Client: What surface of the target does the binder cover?

Consultant: It covers a patch of strands and loops on serine O-acetyltransferase from Bacteroidales, possibly just one domain of the enzyme. Exposed valines and prolines lie there beside a few charged side chains. Every structure here is computed, and the binding outcomes are inferred from those models, not measured.

Client: The target sequence is: MTIYQGCTIGGIHGKGAPVLGDGVVMYAGAKVVGKIKIGNNVVIGANAVVVEDIPDNAVVVGVPGKVVSLNASKITKYFN

The starting antibody Fv is: VH: EVQLQQSGPELVKPGASVKMSCKASGYTFAYRAMHWVKQKPGQGLEWIGYIYAGFDVIKYNEKFKGKATLTSDKSSSTAYMELSSLTSEDSAVYYCARSWTMDYWGQGTLVTVSA VL: DIVMTQSPATLSVTPGDRVSLSCRASQSIGGLLHWYRQKSHESPRLLIKYANILESGIPSRFSGSGSGSDFTLSINSVEPEDVGVYYCQNTAGEPTTFGSGTKLEIK

In silico complex, binder last:
Amino acid sequence: MTIYQGCTIGGIHGKGAPVLGDGVVMYAGAKVVGKIKIGNNVVIGANAVVVEDIPDNAVVVGVPGKVVSLNASKITKYFN
Amino acid sequence: EVQLQQSGPELVKPGASVKMSCKASGYTFAYRAMHWVKQKPGQGLEWIGYIYAGFDVIKYNEKFKGKATLTSDKSSSTAYMELSSLTSEDSAVYYCARSWTMDYWGQGTLVTVSA
Amino acid sequence: DIVMTQSPATLSVTPGDRVSLSCRASQSIGGLLHWYRQKSHESPRLLIKYANILESGIPSRFSGSGSGSDFTLSINSVEPEDVGVYYCQNTAGEPTTFGSGTKLEIK
């Protein structure tokens, strides 16, 4: 898992915490909040706020986080 | 248990406005977007927009800009939609639904516009 | 807007039949496709998200397939409770749009 600066991974008290799969990349300022599951090889864009389950290989951007692609492997080098 | 409870049916005259509510329970209201969907009788589904109370983000389908106004009250965990300048084309059931994949829906609010 | 075309408009079946419902997008949506069932006088219910992920609590007789612009919802053995209208939704485009629906009914 790769985490850039200013990221947050947080649970909700008494409600559980996020579960992240292998190979997740969180760009600067990205947040993952709540009892949600993040799949393998997910890319979370800068300042995105992820608050729902995310399938494997997804790219998530925006506030609230929206899945914009299911092909993160093609996107990873673009964000590096 | 997640629940979305909508306000009751509305019978209104053309040209008036109506404001309906969607009260959320069983999750943290501010952390999930609330979407609104229109269904005319016997017809399909049309997305109106969403409000994301946690970041004060509102997004509209361009078709509904000027028709629908989305607001919320975080302290009561309630989303609102106001429809203005009502015509017979606005007669429909209006649903609130949680998140992009709409995993939970309210029971719907029937709006009937009748002279 | 991305137009979602569903076929057939109505499908009449016998309990136990295997059925397939088609949803076609006017452009590639890359698997950002979700399926709902609306029973008479009820709200829609999410069945499948992201083309092929079964929502928790949905019976395993439901499955989804497809990518790009052509998608299928399958029910491998229809039960009487499956009667209703089925809608697909794309979340790739702006705005998100729904198909016109397929009405599933029992003979």

How do we tell their residues apart?

Consultant: H: marks the heavy chain and L: the light chain, while target residues have no prefix. Numbering is sequential along each chain.

Client: What happens with H:threonine 28 to valine plus H:valine 57 to arginine? The old residues only graze Ile12 and Val63, respectively.

Consultant: Predicted binding improves, and this becomes the parent sequence. H:Val28 rests against Ile12 and Lys15, H:Arg57 lies against Val63, and H:Thr101 gains a hydrogen bond to Glu52. Fuller contact at the edges may help, though neither edit can be credited alone.

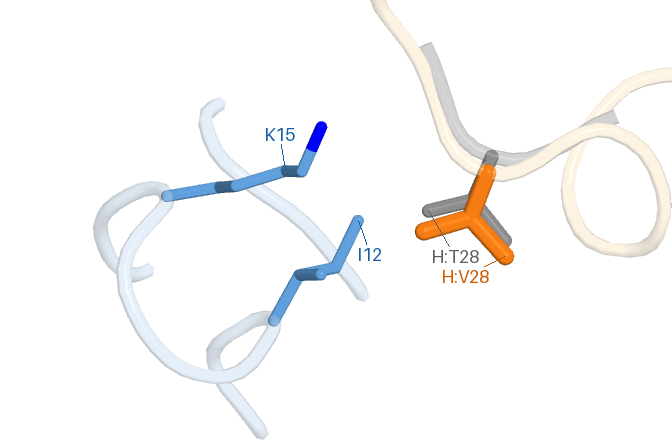
H:threonine 28 to valine near Ile12 and Lys15, with the old side chain gray, the new one orange and target residues blue. Throughout, dashed lines are the polar contacts of just the one model drawn; only those that persist from model to model count as bonds in the text.

Client: H:Ala33 in CDR-H1 touches Pro64. What about H:alanine 33 to isoleucine?

Consultant: Predicted binding is unchanged, so the parent stays. Isoleucine still meets Pro64, but the H:Arg57 contact and H:Thr101 hydrogen bond disappear. The extra bulk seems to fit without net benefit.

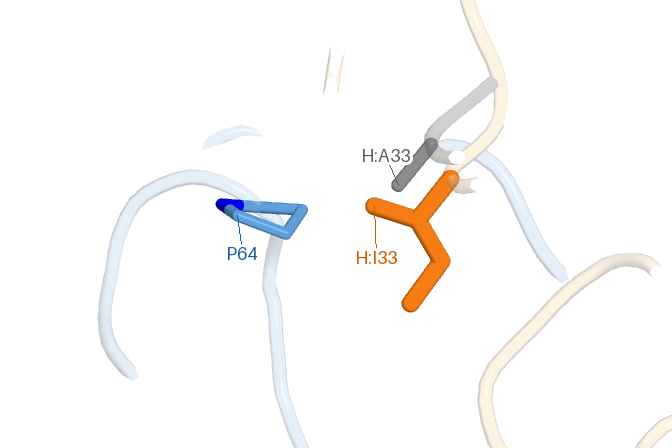
H:alanine 33 to isoleucine, beside Pro64.

Client: And H:phenylalanine 55 to serine? That CDR-H2 ring covers Val49 and Val63.

Consultant: The prediction is about the same. Serine only brushes Val63, and the H:Thr101 hydrogen bond goes. The ring appears dispensable, although the contacts don't explain why.

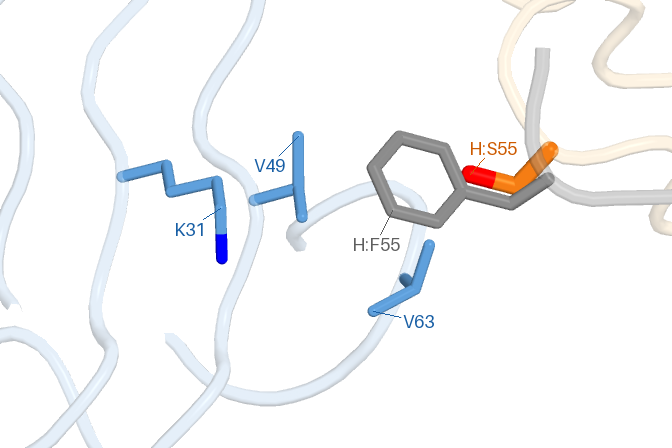
H:phenylalanine 55 to serine, with Lys31, Val49 and Val63.

Client: What about H:tyrosine 31 to methionine, where the ring leans on Ile12 and Val33?

Consultant: There is no predicted gain or loss. Methionine keeps Val33 and gives up Ile12, so a flexible nonpolar chain may be enough here.

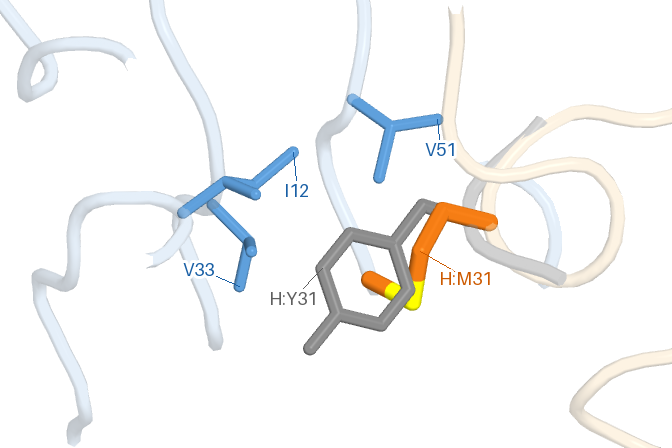
H:tyrosine 31 to methionine, with Ile12, Val33 and Val51.

Client: H:Tyr52 in CDR-H2 sits against Val63 and Pro64. How does H:tyrosine 52 to phenylalanine fare?

Consultant: It is predicted to bind more tightly and becomes the parent sequence. The ring keeps both partners and adds Val49 and Val51. A hydroxyl is costly to bury without a hydrogen-bond partner, so removing it probably lets the ring settle into this hydrophobic cluster.

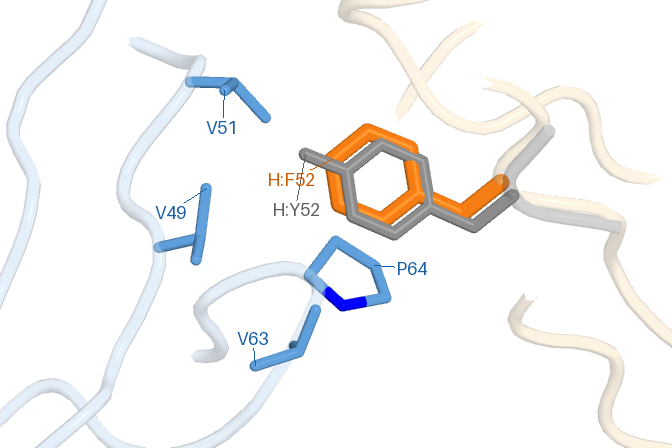
H:tyrosine 52 to phenylalanine, among Val49, Val51, Val63 and Pro64.

Client: Take H:tyrosine 31 to glutamate with H:arginine 32 to tyrosine. The old tyrosine touches Ile12 and Val33; the arginine contacts Val51 and Glu52 and hydrogen-bonds to the Val51 backbone.

Consultant: That brings a large predicted loss. H:Glu31 keeps only Val33, while H:Tyr32 meets Ile36 and Val51 without the hydrogen bond or the Glu52 contact. Losing that bond, putting a charge against nonpolar surface, or both could be responsible.

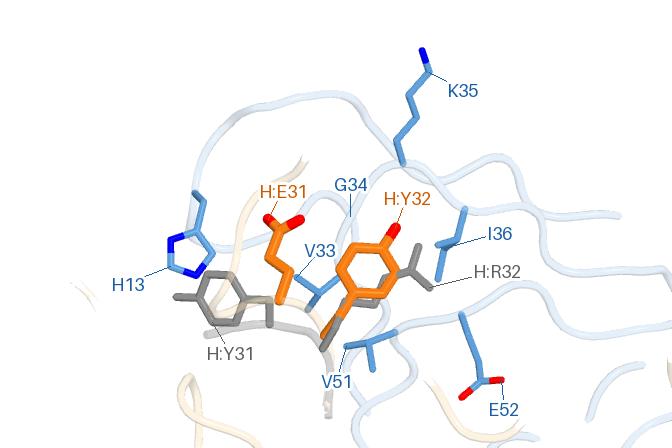
H:tyrosine 31 to glutamate and H:arginine 32 to tyrosine, with Val33, Ile36, Val51 and Glu52.

Client: What about H:tyrosine 50 to phenylalanine with H:tryptophan 100 to histidine? H:Tyr50 touches Pro64. H:Trp100 in CDR-H3 lies against Glu52 and Lys66, its backbone hydrogen-bonded to Glu52.

Consultant: Predicted binding holds level. H:Phe50 keeps Pro64. H:His100 retains the old contacts, reaches Pro64, and adds hydrogen bonds to Glu52 and the Gly65 backbone; H:Arg57 also bonds to the Val63 backbone. New hydrogen bonds may merely repay the cost of displacing water.

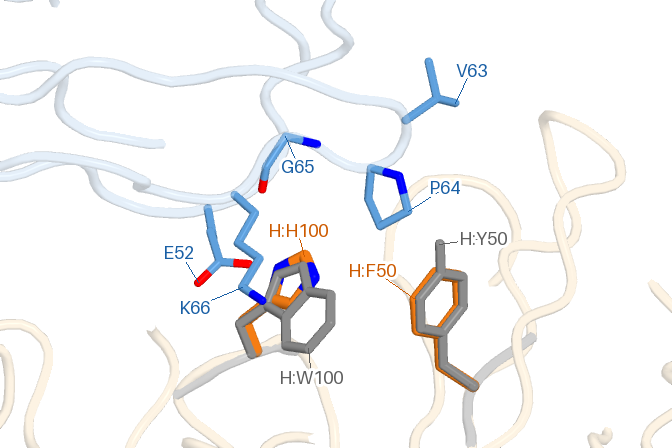
H:tyrosine 50 to phenylalanine and H:tryptophan 100 to histidine, with Glu52, Pro64, Gly65 and Lys66.

Client: L:Leu32 in CDR-L1 rests on Val67, Val68 and Leu70, and the L:Gly93 backbone hydrogen-bonds to Lys66. What comes of L:leucine 32 to phenylalanine with L:glycine 93 to serine?

Consultant: The variant is predicted to bind much more weakly. No reliable bound arrangement emerges, so there are no new contacts to read. The ring might crowd the target strand, or serine might disturb a loop shape that needs glycine.

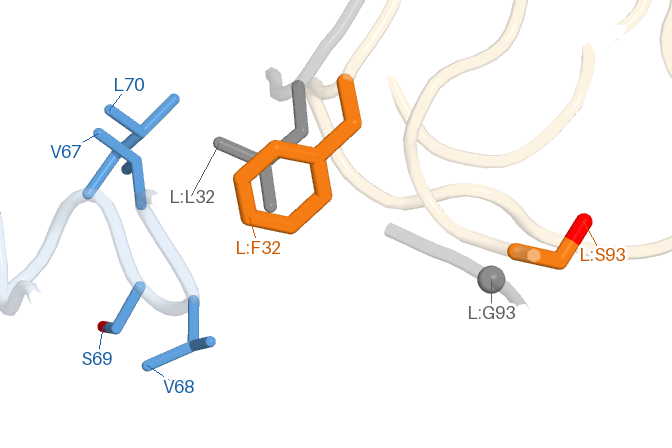
L:leucine 32 to phenylalanine and L:glycine 93 to serine, with Val67, Val68, Ser69 and Leu70.

Client: And H:tryptophan 100 to arginine, at that position touching Glu52 and Lys66?

Consultant: Predicted binding is essentially unchanged. Arginine keeps only Lys66, and H:Ala33 leaves Pro64. The backbone hydrogen bond to Lys66 passes from L:Thr91 to L:Ala92, and L:Glu94 forms a salt bridge with that lysine. The light chain may be compensating.

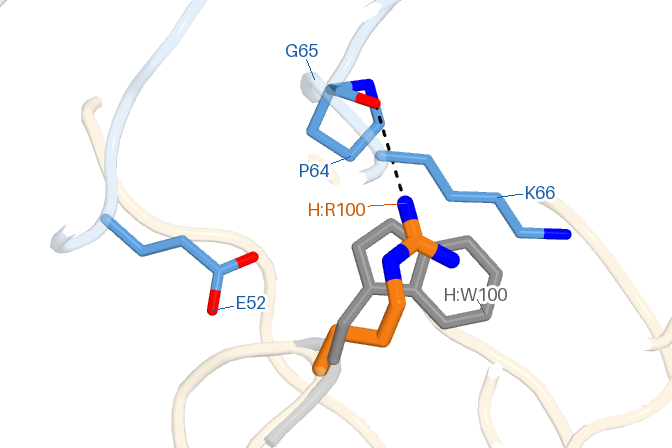
H:tryptophan 100 to arginine, with Glu52, Pro64, Gly65 and Lys66.

Client: How about H:valine 28 to aspartate with H:arginine 57 to valine? In this parent they contact Ile12 and Val63, respectively.

Consultant: The prediction hardly moves. H:Asp28 still meets Ile12, while H:Val57 just skims Val63. Both positions seem permissive in this background, which leaves the source of their earlier predicted gain uncertain.

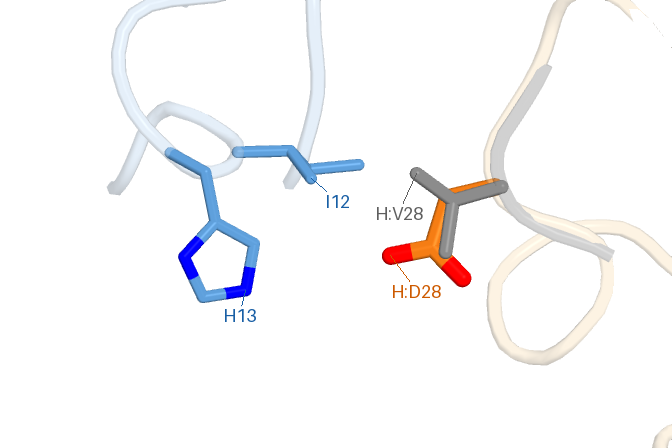
H:valine 28 to aspartate, with Ile12 and His13.

Client: What does H:alanine 33 to proline do, next to Pro64?

Consultant: It leaves predicted binding where it is. The Pro64 contact persists, and the loop apparently accepts proline's more restricted backbone.

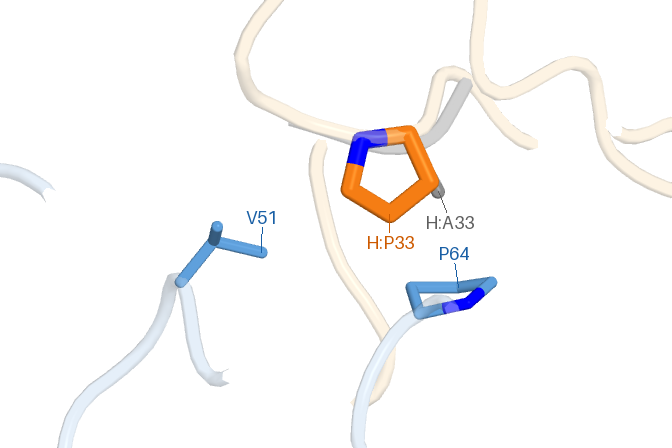
H:alanine 33 to proline, with Val51 and Pro64.

Client: L:Tyr50 in CDR-L2 spans Pro55, Val67 and Leu70. What about L:tyrosine 50 to phenylalanine?

Consultant: Predicted binding is unchanged. Phenylalanine keeps the same partners, suggesting that the ring does the work and the hydroxyl matters little either way.

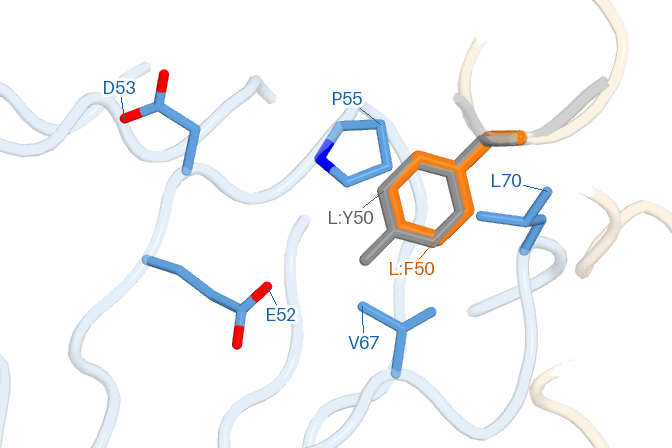
L:tyrosine 50 to phenylalanine, with Pro55, Val67 and Leu70.

Client: Consider H:phenylalanine 52 to histidine with L:alanine 92 to glutamine. The ring touches Val49, Val51, Val63 and Pro64, while the alanine grazes Lys66.

Consultant: Predicted binding is sharply reduced. H:His52 keeps only Pro64, and L:Gln92 just brushes Lys66 and Val68. H:Val28, H:Arg32 and H:Ala33 lose nonpolar contacts, though H:Phe55 reaches Pro64, H:Arg57 gains a hydrogen bond and L:Glu94 a salt bridge. A polar ring probably suits the valine cluster poorly, but the glutamine could contribute.

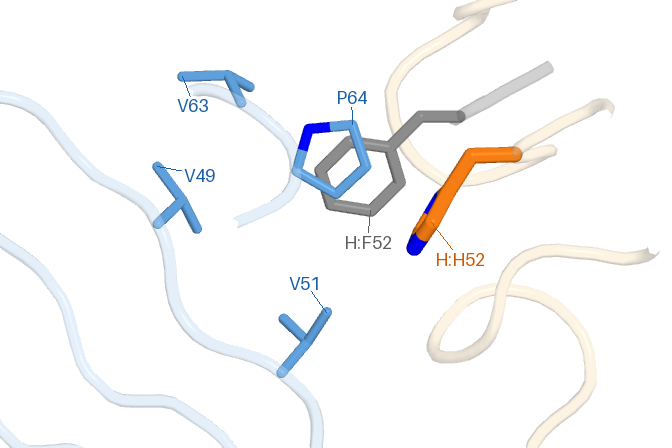
H:phenylalanine 52 to histidine, with Val49, Val51, Val63 and Pro64.

Client: What if L:glycine 30 to tryptophan accompanies L:tyrosine 50 to phenylalanine? The glycine has no consistent contact; the tyrosine has Pro55, Val67 and Leu70.

Consultant: This variant is predicted to bind more weakly. H-chain edits play no part here: L:Trp30 only skims Val68, and L:Phe50 loses Leu70. Because L:Phe50 alone is neutral, tryptophan is the likely cause, perhaps shifting the loop while offering little contact of its own.

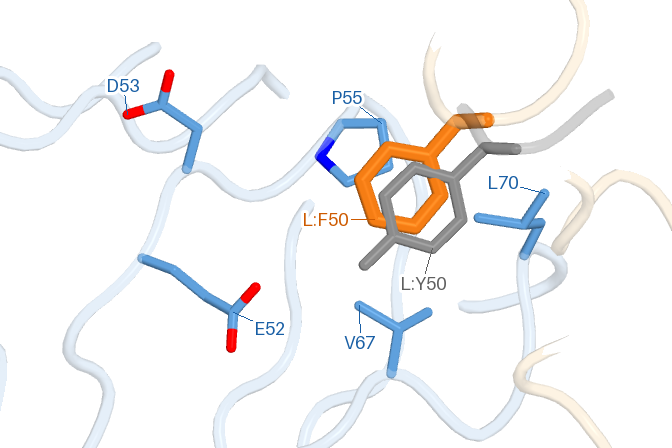
L:tyrosine 50 to phenylalanine, with Glu52, Asp53, Pro55, Val67 and Leu70.

Client: And L:leucine 32 to tyrosine with L:threonine 91 to glutamine? The leucine covers Val67, Val68 and Leu70, and the threonine's backbone hydrogen-bonds to Lys66.

Consultant: The predicted loss is large, and the complex cannot be modelled with confidence. Both variants with an aromatic at L:32 behave this way, suggesting limited room, but each also carries a CDR-L3 edit that could be responsible.

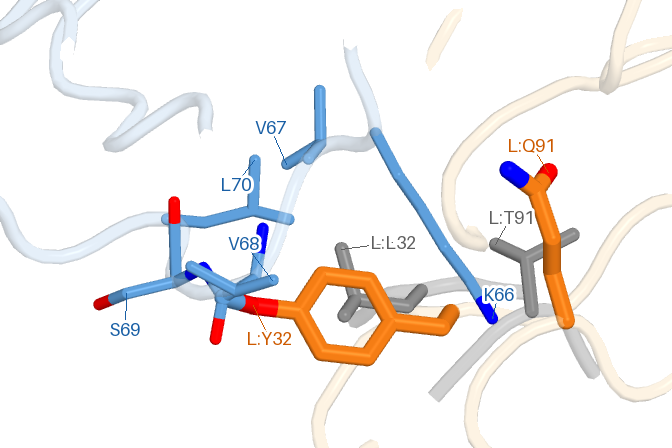
L:leucine 32 to tyrosine and L:threonine 91 to glutamine, with Lys66, Val67, Val68 and Leu70.

Client: What about H:alanine 33 to aspartate, at the Pro64 contact?

Consultant: Predicted binding stays about the same. Aspartate keeps Pro64 but sits near the similarly charged Glu52, and H:Trp100 loses its hold on that glutamate. The contacts don't explain why this costs so little.

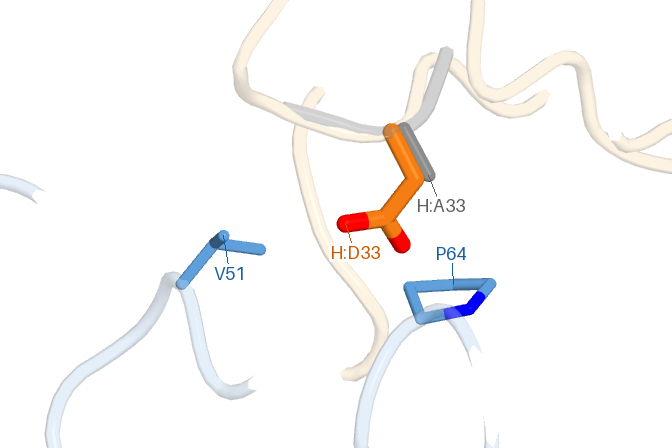
H:alanine 33 to aspartate, with Val51 and Pro64.

Client: How does H:arginine 57 to leucine fare with L:tyrosine 50 to isoleucine? The arginine touches Val63, and the tyrosine Pro55, Val67 and Leu70.

Consultant: It is predicted to bind far more weakly. H:Leu57 keeps Val63, but L:Ile50 misses Val67, and H:Trp100 no longer lies against Glu52. With valine tolerated at H:57, I suspect the missing ring at L:50, though the pair doesn't isolate it.

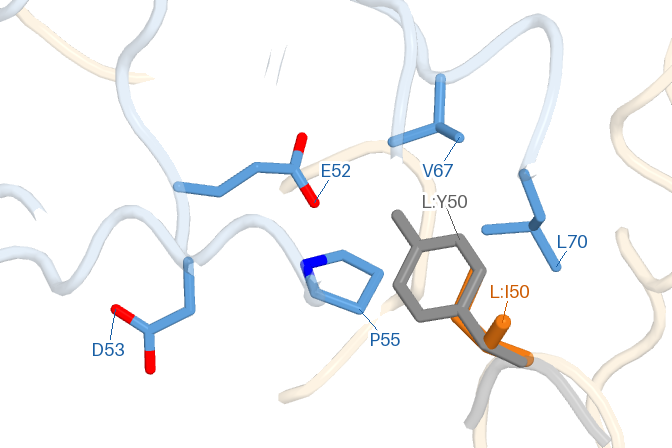
L:tyrosine 50 to isoleucine, with Pro55, Val67 and Leu70.

Client: What about H:alanine 33 to isoleucine with H:threonine 101 to tyrosine? The alanine touches Pro64, and the CDR-H3 threonine hydrogen-bonds to Glu52.

Consultant: Predicted binding is improved, making this the parent sequence. H:Ile33 keeps Pro64, while H:Tyr101 lies along Glu52 and Asp53 and hydrogen-bonds to the Asp53 backbone. That longer reach plausibly helps, since isoleucine alone is neutral in an earlier parent, but the edits may cooperate.

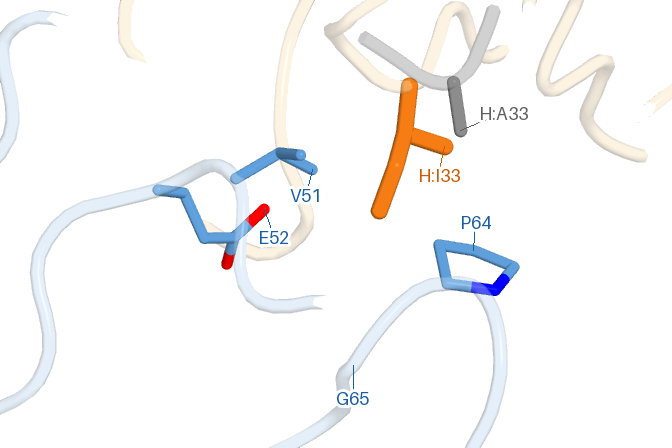
H:alanine 33 to isoleucine, with Val51, Glu52, Pro64 and Gly65.

Client: Which design comes out best overall?

Consultant: That one, carrying H:Val28, H:Ile33, H:Phe52, H:Arg57 and H:Tyr101. It is predicted to bind far more tightly than the start, with a confidently modelled interface that includes a salt bridge from L:Lys49 to Asp53.

Its sequence is: VH: EVQLQQSGPELVKPGASVKMSCKASGYVFAYRIMHWVKQKPGQGLEWIGYIFAGFDRIKYNEKFKGKATLTSDKSSSTAYMELSSLTSEDSAVYYCARSWYMDYWGQGTLVTVSA VL: DIVMTQSPATLSVTPGDRVSLSCRASQSIGGLLHWYRQKSHESPRLLIKYANILESGIPSRFSGSGSGSDFTLSINSVEPEDVGVYYCQNTAGEPTTFGSGTKLEIK

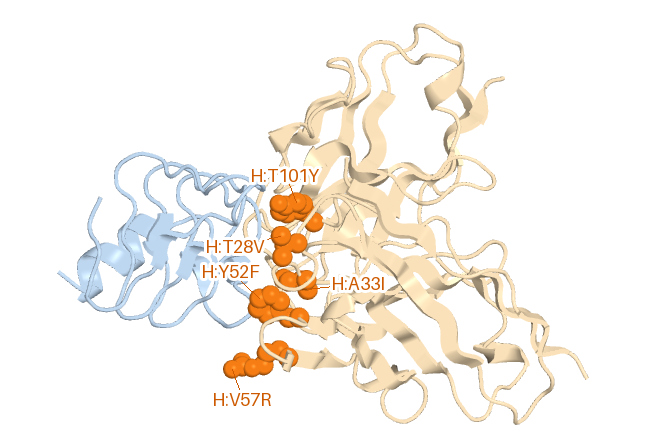
The whole final complex, with the target pale blue, the binder pale orange and side chains that differ from the start as orange spheres.

Client: So what does this target want from a binder?

Consultant: The predictions favor a nonpolar ring at H:52, where phenylalanine fills the cluster of Val49, Val51, Val63 and Pro64. On the hydrophobic patch around Val67 and Leu70, they favor leucine at L:32 and tyrosine or phenylalanine at L:50. Along the loop from Val51 to Asp53, they favor side chains that both lie against it and hydrogen-bond to its backbone, as H:Arg32 and H:Tyr101 do. H:33, H:55 and H:100 appear more forgiving.

They argue against histidine at H:52, bulk at L:30 or L:32, removing the L:50 ring, and replacing H:Tyr31 and H:Arg32 with glutamate and tyrosine. The backbone contacts of L:Thr91 and L:Gly93 with Lys66 also deserve care. Most of these cautions come from paired edits, so the case for any single residue is less certain than for the combination.